# Design review: a helical minibinder against an LTXXQ motif family protein

The target is an LTXXQ motif family protein from Cyclobacteriaceae, or possibly one domain of it: MRKTLWISIYLFLFSLQAYAQRPGQQFDRQKLEDAKIAFISTRLDLSPEQAQKFWPLYNQYSNQREANLRKLAELNPRREANSISDSQAKDMIAKRFAVQRQMIDDEEKFVKEVASVISYEQILKLNGISRDFTRMLYQRQRGRVQQ

The starting binder has 71 residues: EDEEEELEDEIDELREMVDEAIAAAESGSDPDAIIALAILLALLQEFFLETGHPEVLDLLRRIYEFRDKHQ

Co-folded model of the target and the binder:
Amino acid sequence: MRKTLWISIYLFLFSLQAYAQRPGQQFDRQKLEDAKIAFISTRLDLSPEQAQKFWPLYNQYSNQREANLRKLAELNPRREANSISDSQAKDMIAKRFAVQRQMIDDEEKFVKEVASVISYEQILKLNGISRDFTRMLYQRQRGRVQQ
Amino acid sequence: EDEEEELEDEIDELREMVDEAIAAAESGSDPDAIIALAILLALLQEFFLETGHPEVLDLLRRIYEFRDKHQ
């Protein structure tokens, strides 16, 4: 399985090298965002009208999720020794639960709002499609650097 | 059995990617390393959302702390 995945990634990276090597091009955030929009919209089979309504909702949700994941990471105990008191640890645990509850609430709100634009089946596919795009980008970026 | 081993292998691979990206960015000479860290951060976030594995939160924290130190 990992060998088959490597072969597919390798062939895909060859096909994309021309875009990454355009003269004068550095990694362009706008072009990255455009590629993300095209990839996800295509995989969800969004019409132009659906995409216009979907993307503002998904972007808002994604921003909320990223901010809360950062909070969770900051509230994670370090593997090395730390010197916090039991009272501080109790507070950190409570804050982690509060962030997790907020993330659930944010997702429920997103699903409710976006269900008027796309199906629940498409909603279930969304996280996997987003992950596929991100993995593809990382493999492409590593290929550029190692060349 | 096999599922747990694959998960641990993938986490080990992600840790190596974080180590490499941070080391490259610490050299200070490679702007592509900063971009690679941003993409790797997104990958780790999605991996944590799928697996819930606390080791991934540690990897996320390492990237956030690096970026905060070098802002």

The site spans two helical stretches of the target. One presents Leu69, Leu72 and Ala73 among charged residues and leads into a loop bearing Asn76, Arg78 and Arg79. Binder helix 3 and the end of helix 2 cover it. The other runs from Ser130 through Tyr138 to Arg144 and meets binder helix 2, along with Met17 of helix 1.

All structures and binding effects described here are computed predictions, not laboratory measurements. Each variant is made from the baseline, meaning the best design at that point, and is compared with it.

## 1. Glu55Val

Glu55Val is predicted to leave affinity about as it is. This position on binder helix 3 has no steady target contact with either side chain, so removing the charge appears to cost little. The starting design remains the baseline.

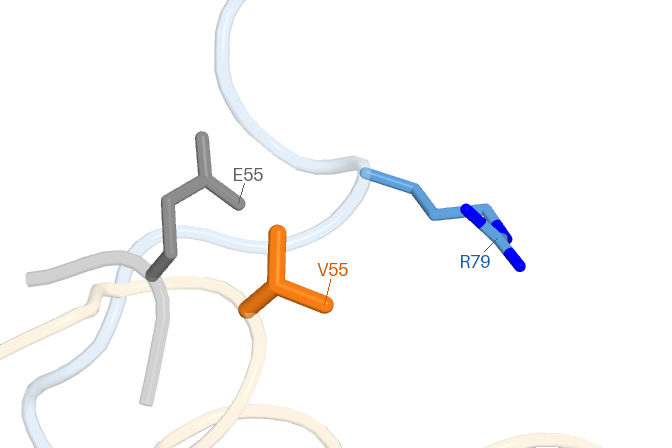
Glu55Val beside target Arg79, with the old side chain in gray, the new one in orange and the target in blue. Dashes in these pictures mark polar contacts in a single prediction; the text goes by what most predictions agree on, which may be fewer bonds.

## 2. Glu65Ser

Predicted affinity following Glu65Ser turns out essentially unchanged. Binder helix 3 loses its salt bridge to target Arg78, but binder Arg61 also ceases to sit near that like charge. The lost attraction and the relieved repulsion may offset each other. The swap is not kept.

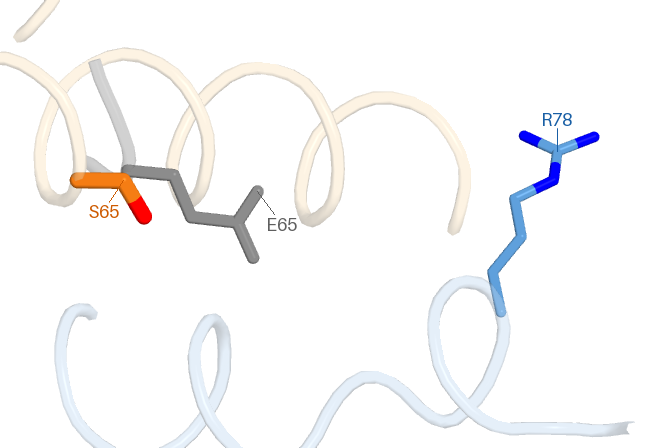
Glu65Ser with target Arg78.

## 3. Glu10Asp and Glu13Ile

In silico, Glu10Asp with Glu13Ile should lower affinity. Neither helix 1 glutamate has a steady target contact in the baseline. Afterward, Ile13 lies against target Tyr138 and Arg142, and Asp10 grazes the same tyrosine. These added contacts do not explain the decline, and neither swap is carried forward.

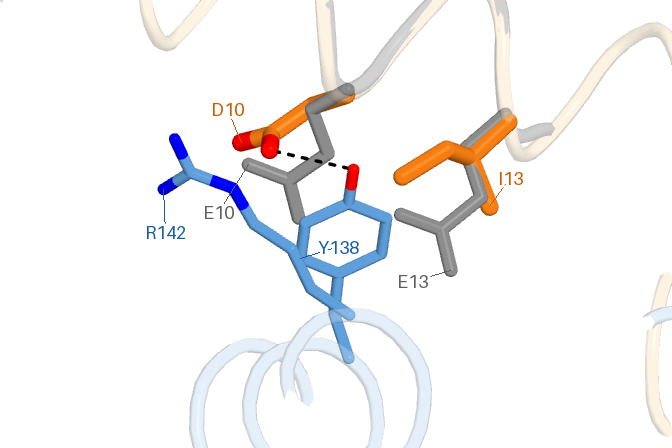
Glu13Ile and Glu10Asp near target Tyr138 and Arg142, with the old binder overlaid on the new pose.

## 4. Glu46Ala

Glu46Ala leaves modelled affinity roughly where it was. On binder helix 2, the glutamate hydrogen-bonds to target Ser130, whereas alanine makes no lasting contact. That bond seems dispensable, perhaps because water can satisfy the same groups. The baseline stands.

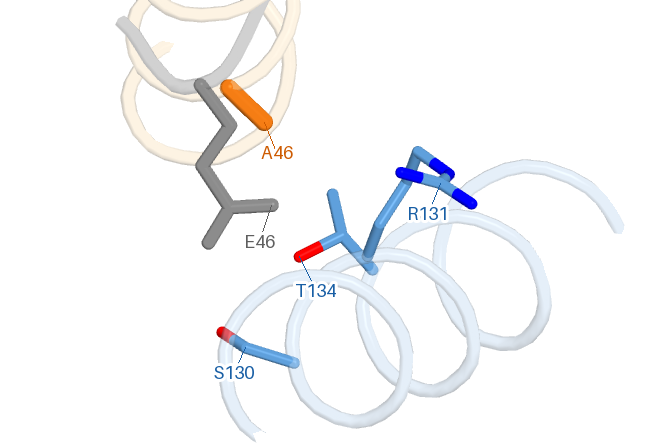
Glu46Ala with target Ser130, Arg131 and Thr134.

## 5. Glu20Leu and Tyr64Glu

Computed affinity following Glu20Leu and Tyr64Glu turns out far lower. Position 20 on binder helix 1 has no steady contact before or after. On helix 3, Tyr64 rests against target Arg70 and Ala73. Its replacement loses Ala73 and forms a salt bridge with Arg70, while binder Asp68 loses its own bridge to that arginine.

The binder plausibly gives up aromatic packing merely to move a charge pair, although Leu20 may contribute. Both swaps are dropped.

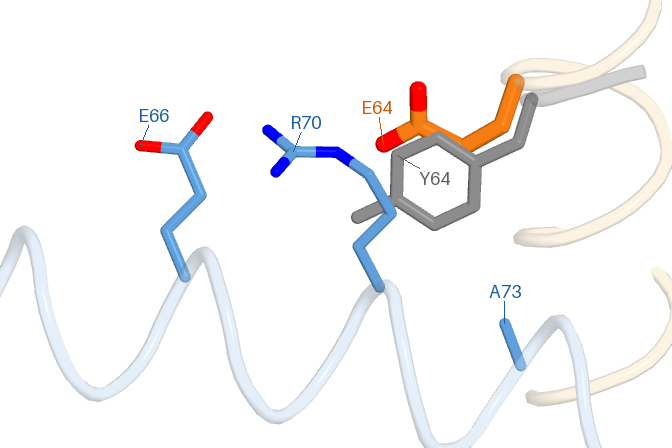
Tyr64Glu with target Glu66, Arg70 and Ala73.

## 6. Ala42Ser and Leu57Phe

In silico, Ala42Ser with Leu57Phe should lower affinity sharply. On binder helix 3, Phe57 meets the same target residues as leucine: Leu72, Ala73 and Asn76. On helix 2, position 42 still only brushes target Thr134, to which binder Glu46 gains a hydrogen bond.

The contacts show no obvious loss. The ring may fit poorly, or serine may destabilize its helix, but the pair cannot separate these effects. Neither is kept.

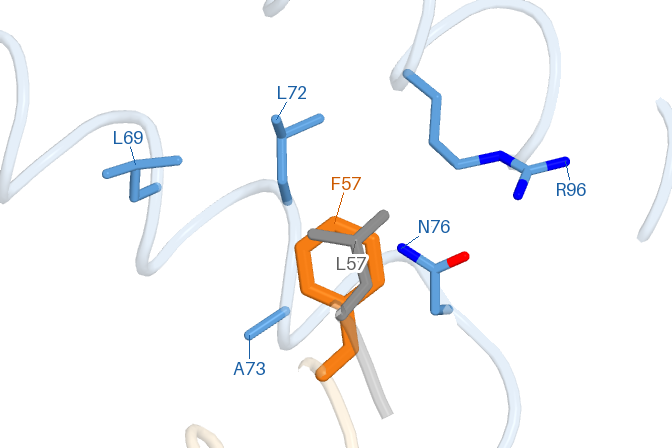
Leu57Phe among target Leu69, Leu72, Ala73, Asn76 and Arg96.

## 7. Glu46Asp and Arg61Ala

Glu46Asp with Arg61Ala is expected to leave affinity much as it is. Binder Asp46 hydrogen-bonds to target Thr134 in place of Ser130 and leans on target Arg131. Binder Ala61 keeps target Ala73 but loses both the packing and the like-charge encounter with target Arg78. Binder Ile35 also picks up target Asp28. These exchanges appear to balance, and the baseline stays.

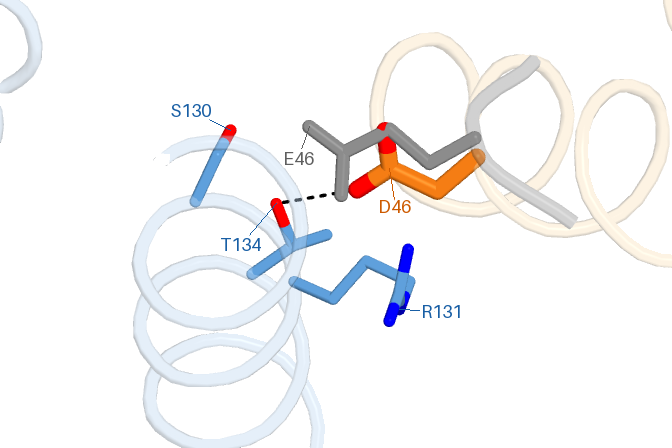
Glu46Asp with target Ser130, Arg131 and Thr134.

## 8. Gln45Phe and Glu55Asp

Predicted affinity following Gln45Phe and Glu55Asp turns out much lower. On binder helix 2, Phe45 keeps the glutamine's contact with target Leu69 and adds target Glu66. Elsewhere, binder Glu13 gains a hydrogen bond to target Tyr138.

Since position 55 still has no steady partner, Phe45 is the likelier cause: it puts a nonpolar ring against a carboxylate that favors water or hydrogen-bond donors. The pair is discarded.

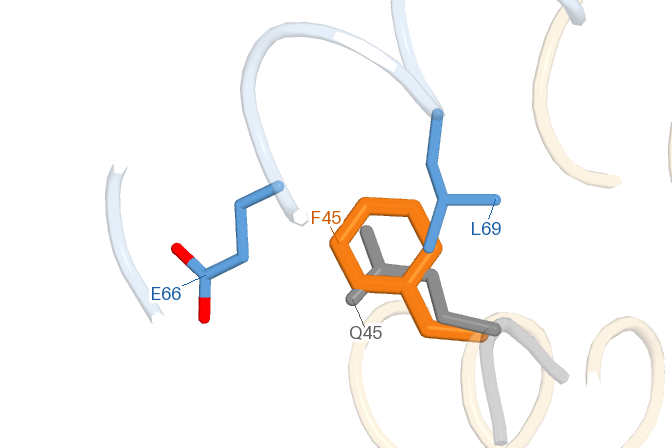
Gln45Phe with target Glu66 and Leu69.

## 9. Glu10Ala and Glu55Leu

In silico, Glu10Ala with Glu55Leu should reduce affinity. Binder position 10 has no steady contact either way, Leu55 only skims target Arg79, and the pose shifts. Local contacts offer little explanation. This variant and variant 3 both replace Glu10, which hints at a role for it, but neither isolates it. The baseline is retained.

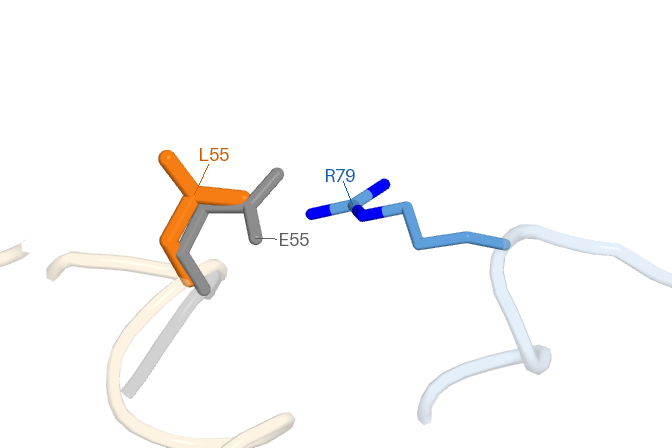
Glu55Leu near target Arg79, with the old binder superimposed on the new pose.

## 10. Glu55Tyr

Glu55Tyr leaves predicted affinity about level. The binder's tyrosine just reaches target Arg78, where glutamate had no steady contact. Aromatic rings can stack well on arginine, but this touch seems too slight to matter. The swap is not adopted.

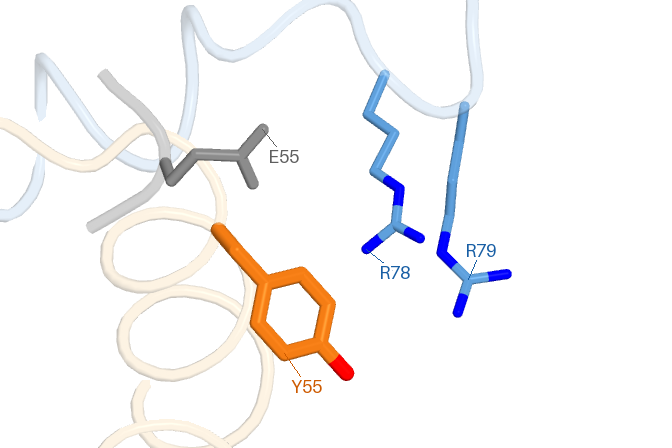
Glu55Tyr with target Arg78 and Arg79.

## 11. Pro54Ala

Modelled affinity following Pro54Ala turns out about the same. Near the start of binder helix 3, both residues only graze target Asn76. Binder Ile35 gains contact with target Asp28, again without evident benefit. Proline's rigidity appears unnecessary here, though it stays in the baseline.

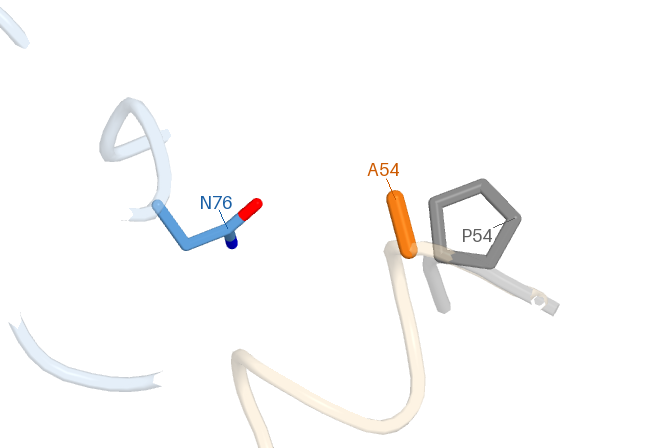
Pro54Ala with target Asn76.

## 12. Glu55Arg

In silico, Glu55Arg should not appreciably alter affinity. The new arginine lightly touches target Arg78. Binder Ile39 loses its contact with target Gln141, and binder Arg61 is no longer close to Arg78. Tolerance of a charge reversal suggests that position 55 lies outside the working interface. The baseline keeps glutamate.

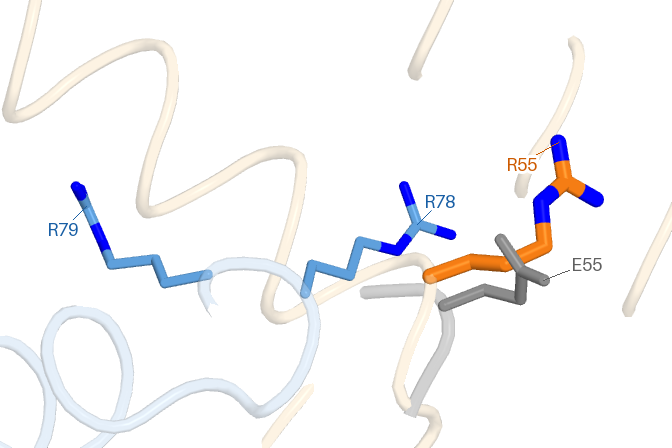
Glu55Arg with target Arg78 and Arg79.

## 13. Pro54Leu

Pro54Leu is predicted to make little difference to affinity. Leucine retains the binder's glancing contact with target Asn76 and adds an equally faint one with target Arg96. It probably buries too little surface to help, and it is not carried forward.

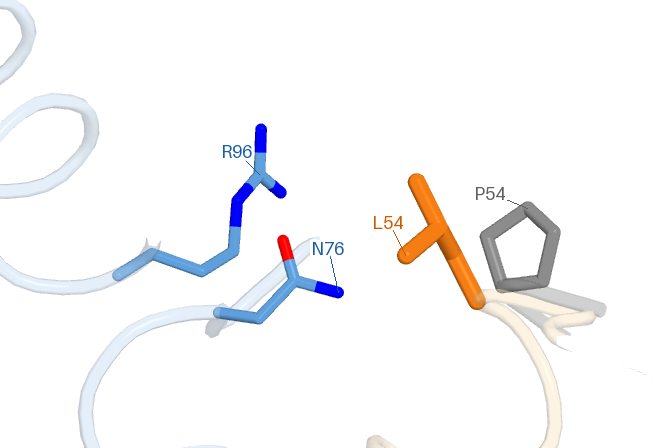
Pro54Leu with target Asn76 and Arg96.

## 14. Glu46Gln and Glu55Asp

Computed affinity following Glu46Gln and Glu55Asp turns out practically unchanged. Binder position 46 exchanges its hydrogen bond to target Ser130 for packing against target Arg131, while Asp55 finds no steady partner. The tolerance of Asp55 here adds to the suspicion on Phe45 in variant 8. The baseline holds.

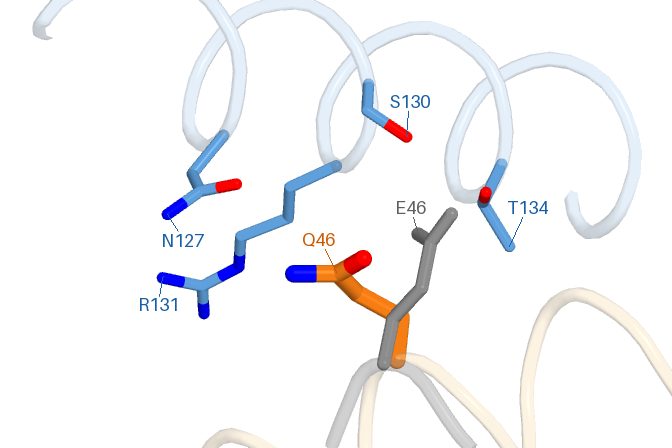
Glu46Gln with target Asn127, Ser130, Arg131 and Thr134.

## 15. Gln45Tyr

In silico, Gln45Tyr should lower affinity. Like phenylalanine, tyrosine adds target Glu66 to the existing contact with target Leu69, and here the pose shifts. This single swap ties the loss to position 45. A bulky ring seems to suit the spot less than a flexible amide, even when it carries a hydroxyl. Gln45 stays.

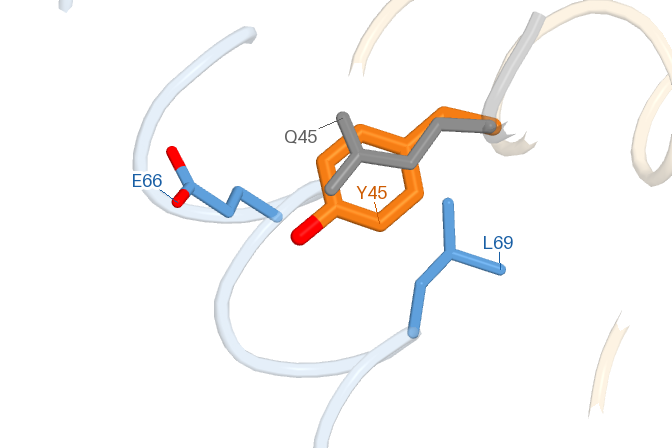
Gln45Tyr with target Glu66 and Leu69.

## 16. Leu60Trp

Leu60Trp weakens predicted affinity. On binder helix 3, leucine scarcely reaches target Ala73, whereas tryptophan presses on target Leu69 and Arg70, and the binder changes position. The large indole may win its contacts by displacing neighbors that already fit. The swap is dropped.

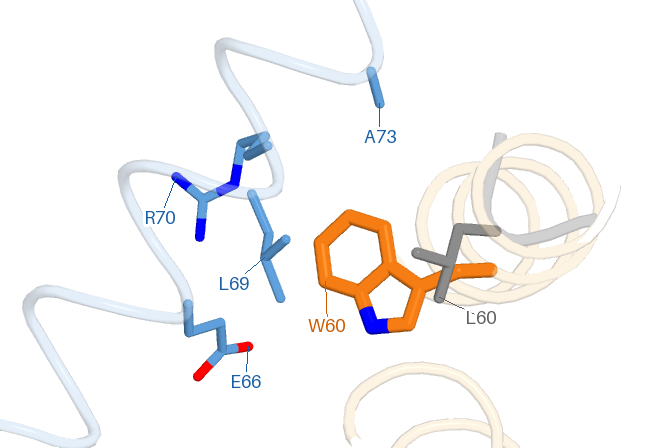
Leu60Trp with target Glu66, Leu69, Arg70 and Ala73.

## 17. Arg61Met and Tyr64Trp

Predicted affinity following Arg61Met and Tyr64Trp turns out higher. On binder helix 3, Met61 keeps target Ala73, adds target Glu74 and removes a positive charge from beside target Arg78. Trp64 gives up Ala73 but spreads across target Glu66, Leu69 and Arg70, hydrogen-bonding to Glu66. Binder Gln45 now meets target Glu66, binder Pro54 meets target Arg78, and binder Asp58 hydrogen-bonds to target Asn76.

An indole offers a broad face and an NH donor, which plausibly suits this partly nonpolar, partly charged patch. Removing Arg61 brought no gain in variant 7, so charge relief is probably not the whole explanation, but neither swap can be credited alone. Both enter the new baseline.

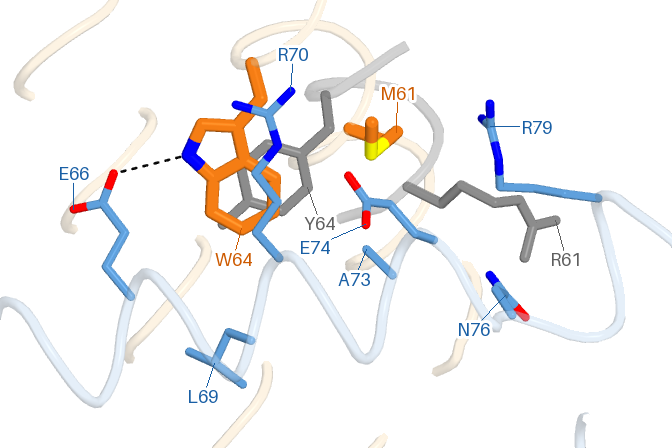
Tyr64Trp and Arg61Met with target Glu66, Leu69, Arg70, Ala73, Glu74, Asn76 and Arg79.

## 18. Asp32Thr and Leu41Tyr

In silico, Asp32Thr with Leu41Tyr should lower affinity relative to the new baseline. Both sit on binder helix 2. Position 32 trades its salt bridge with target Arg144 for contact with target Ala20. Leu41 only grazes target Glu66, but Tyr41 lies against it and hydrogen-bonds to it, while binder Trp64 loses its hold on that glutamate.

The missing bridge, competition for Glu66 or both could account for the decline. Neither swap is kept.

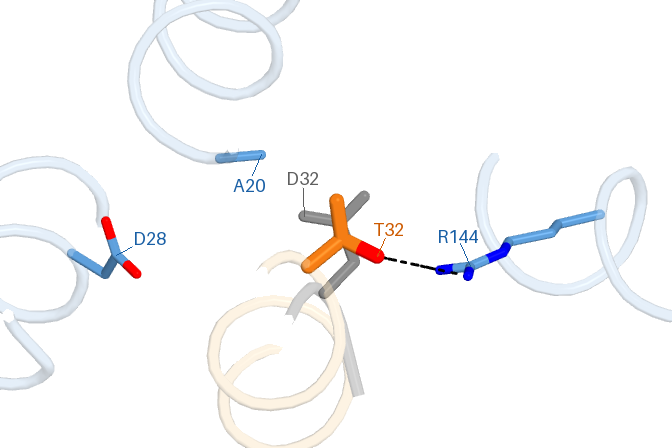
Asp32Thr with target Ala20, Asp28 and Arg144.

## 19. Ala36Met

Ala36Met improves predicted affinity. On binder helix 2, alanine hardly reaches target Gln141, while methionine lies along target Tyr138, Gln141 and Arg142. Gln141 also gains a backbone hydrogen bond with binder Asp32 and packing from binder Ile35.

The gain belongs to this single swap. The long, flexible side chain probably fills vacant space between the tyrosine ring and the aliphatic parts of its polar neighbors. Met36 joins the baseline.

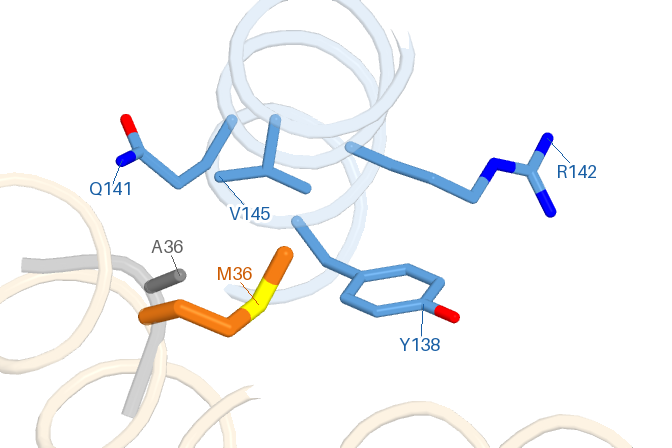
Ala36Met with target Tyr138, Gln141, Arg142 and Val145.

## The resulting design

The best design carries Ala36Met, Arg61Met and Tyr64Trp: EDEEEELEDEIDELREMVDEAIAAAESGSDPDAIIMLAILLALLQEFFLETGHPEVLDLLMRIWEFRDKHQ

It is predicted to bind far better than the starting design, and its interface is modelled with confidence.

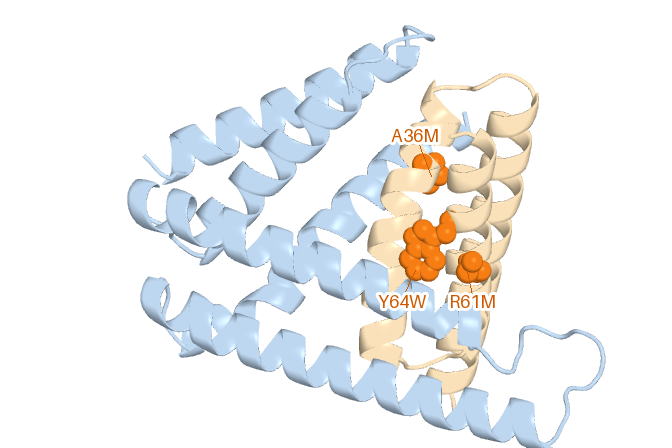
The whole final complex, with the target in pale blue, the binder in pale orange and the side chains that differ from the start as orange spheres.

## What this target wants from a binder

Around target Tyr138, the predictions favor nonpolar coverage, with a long, flexible side chain such as methionine at binder position 36. Binder Leu14, Met17, Ile39, Leu40 and Leu43 surround the same ring, although none was varied.

Along target Glu66 to Glu74, they favor binder Trp64 together with an uncharged Met61. Binder Phe48 and Leu57 cover target Leu72, and a slender polar Gln45 hydrogen-bonds to target Glu66 in the final model.

The target's arginines are matched by binder acids: Glu10 pairs with Arg135, Glu13 with Arg142, Asp32 with Arg144, Glu50 with Arg131, Asp58 with Arg78 and Asp68 with Arg70. Variants replacing Glu10, Glu13 or Asp32 all fare worse, though always with a second swap present. Single swaps at binder positions 46, 54, 55 and 65 change little in the starting design.

The predictions argue against aromatic rings at binder position 45 and tryptophan at 60. With less certainty, since the evidence comes from pairs, they also disfavor phenylalanine at 57, glutamate at 64 and tyrosine at 41. Added bulk appears to pay where it fills open space without displacing a contact the binder already makes.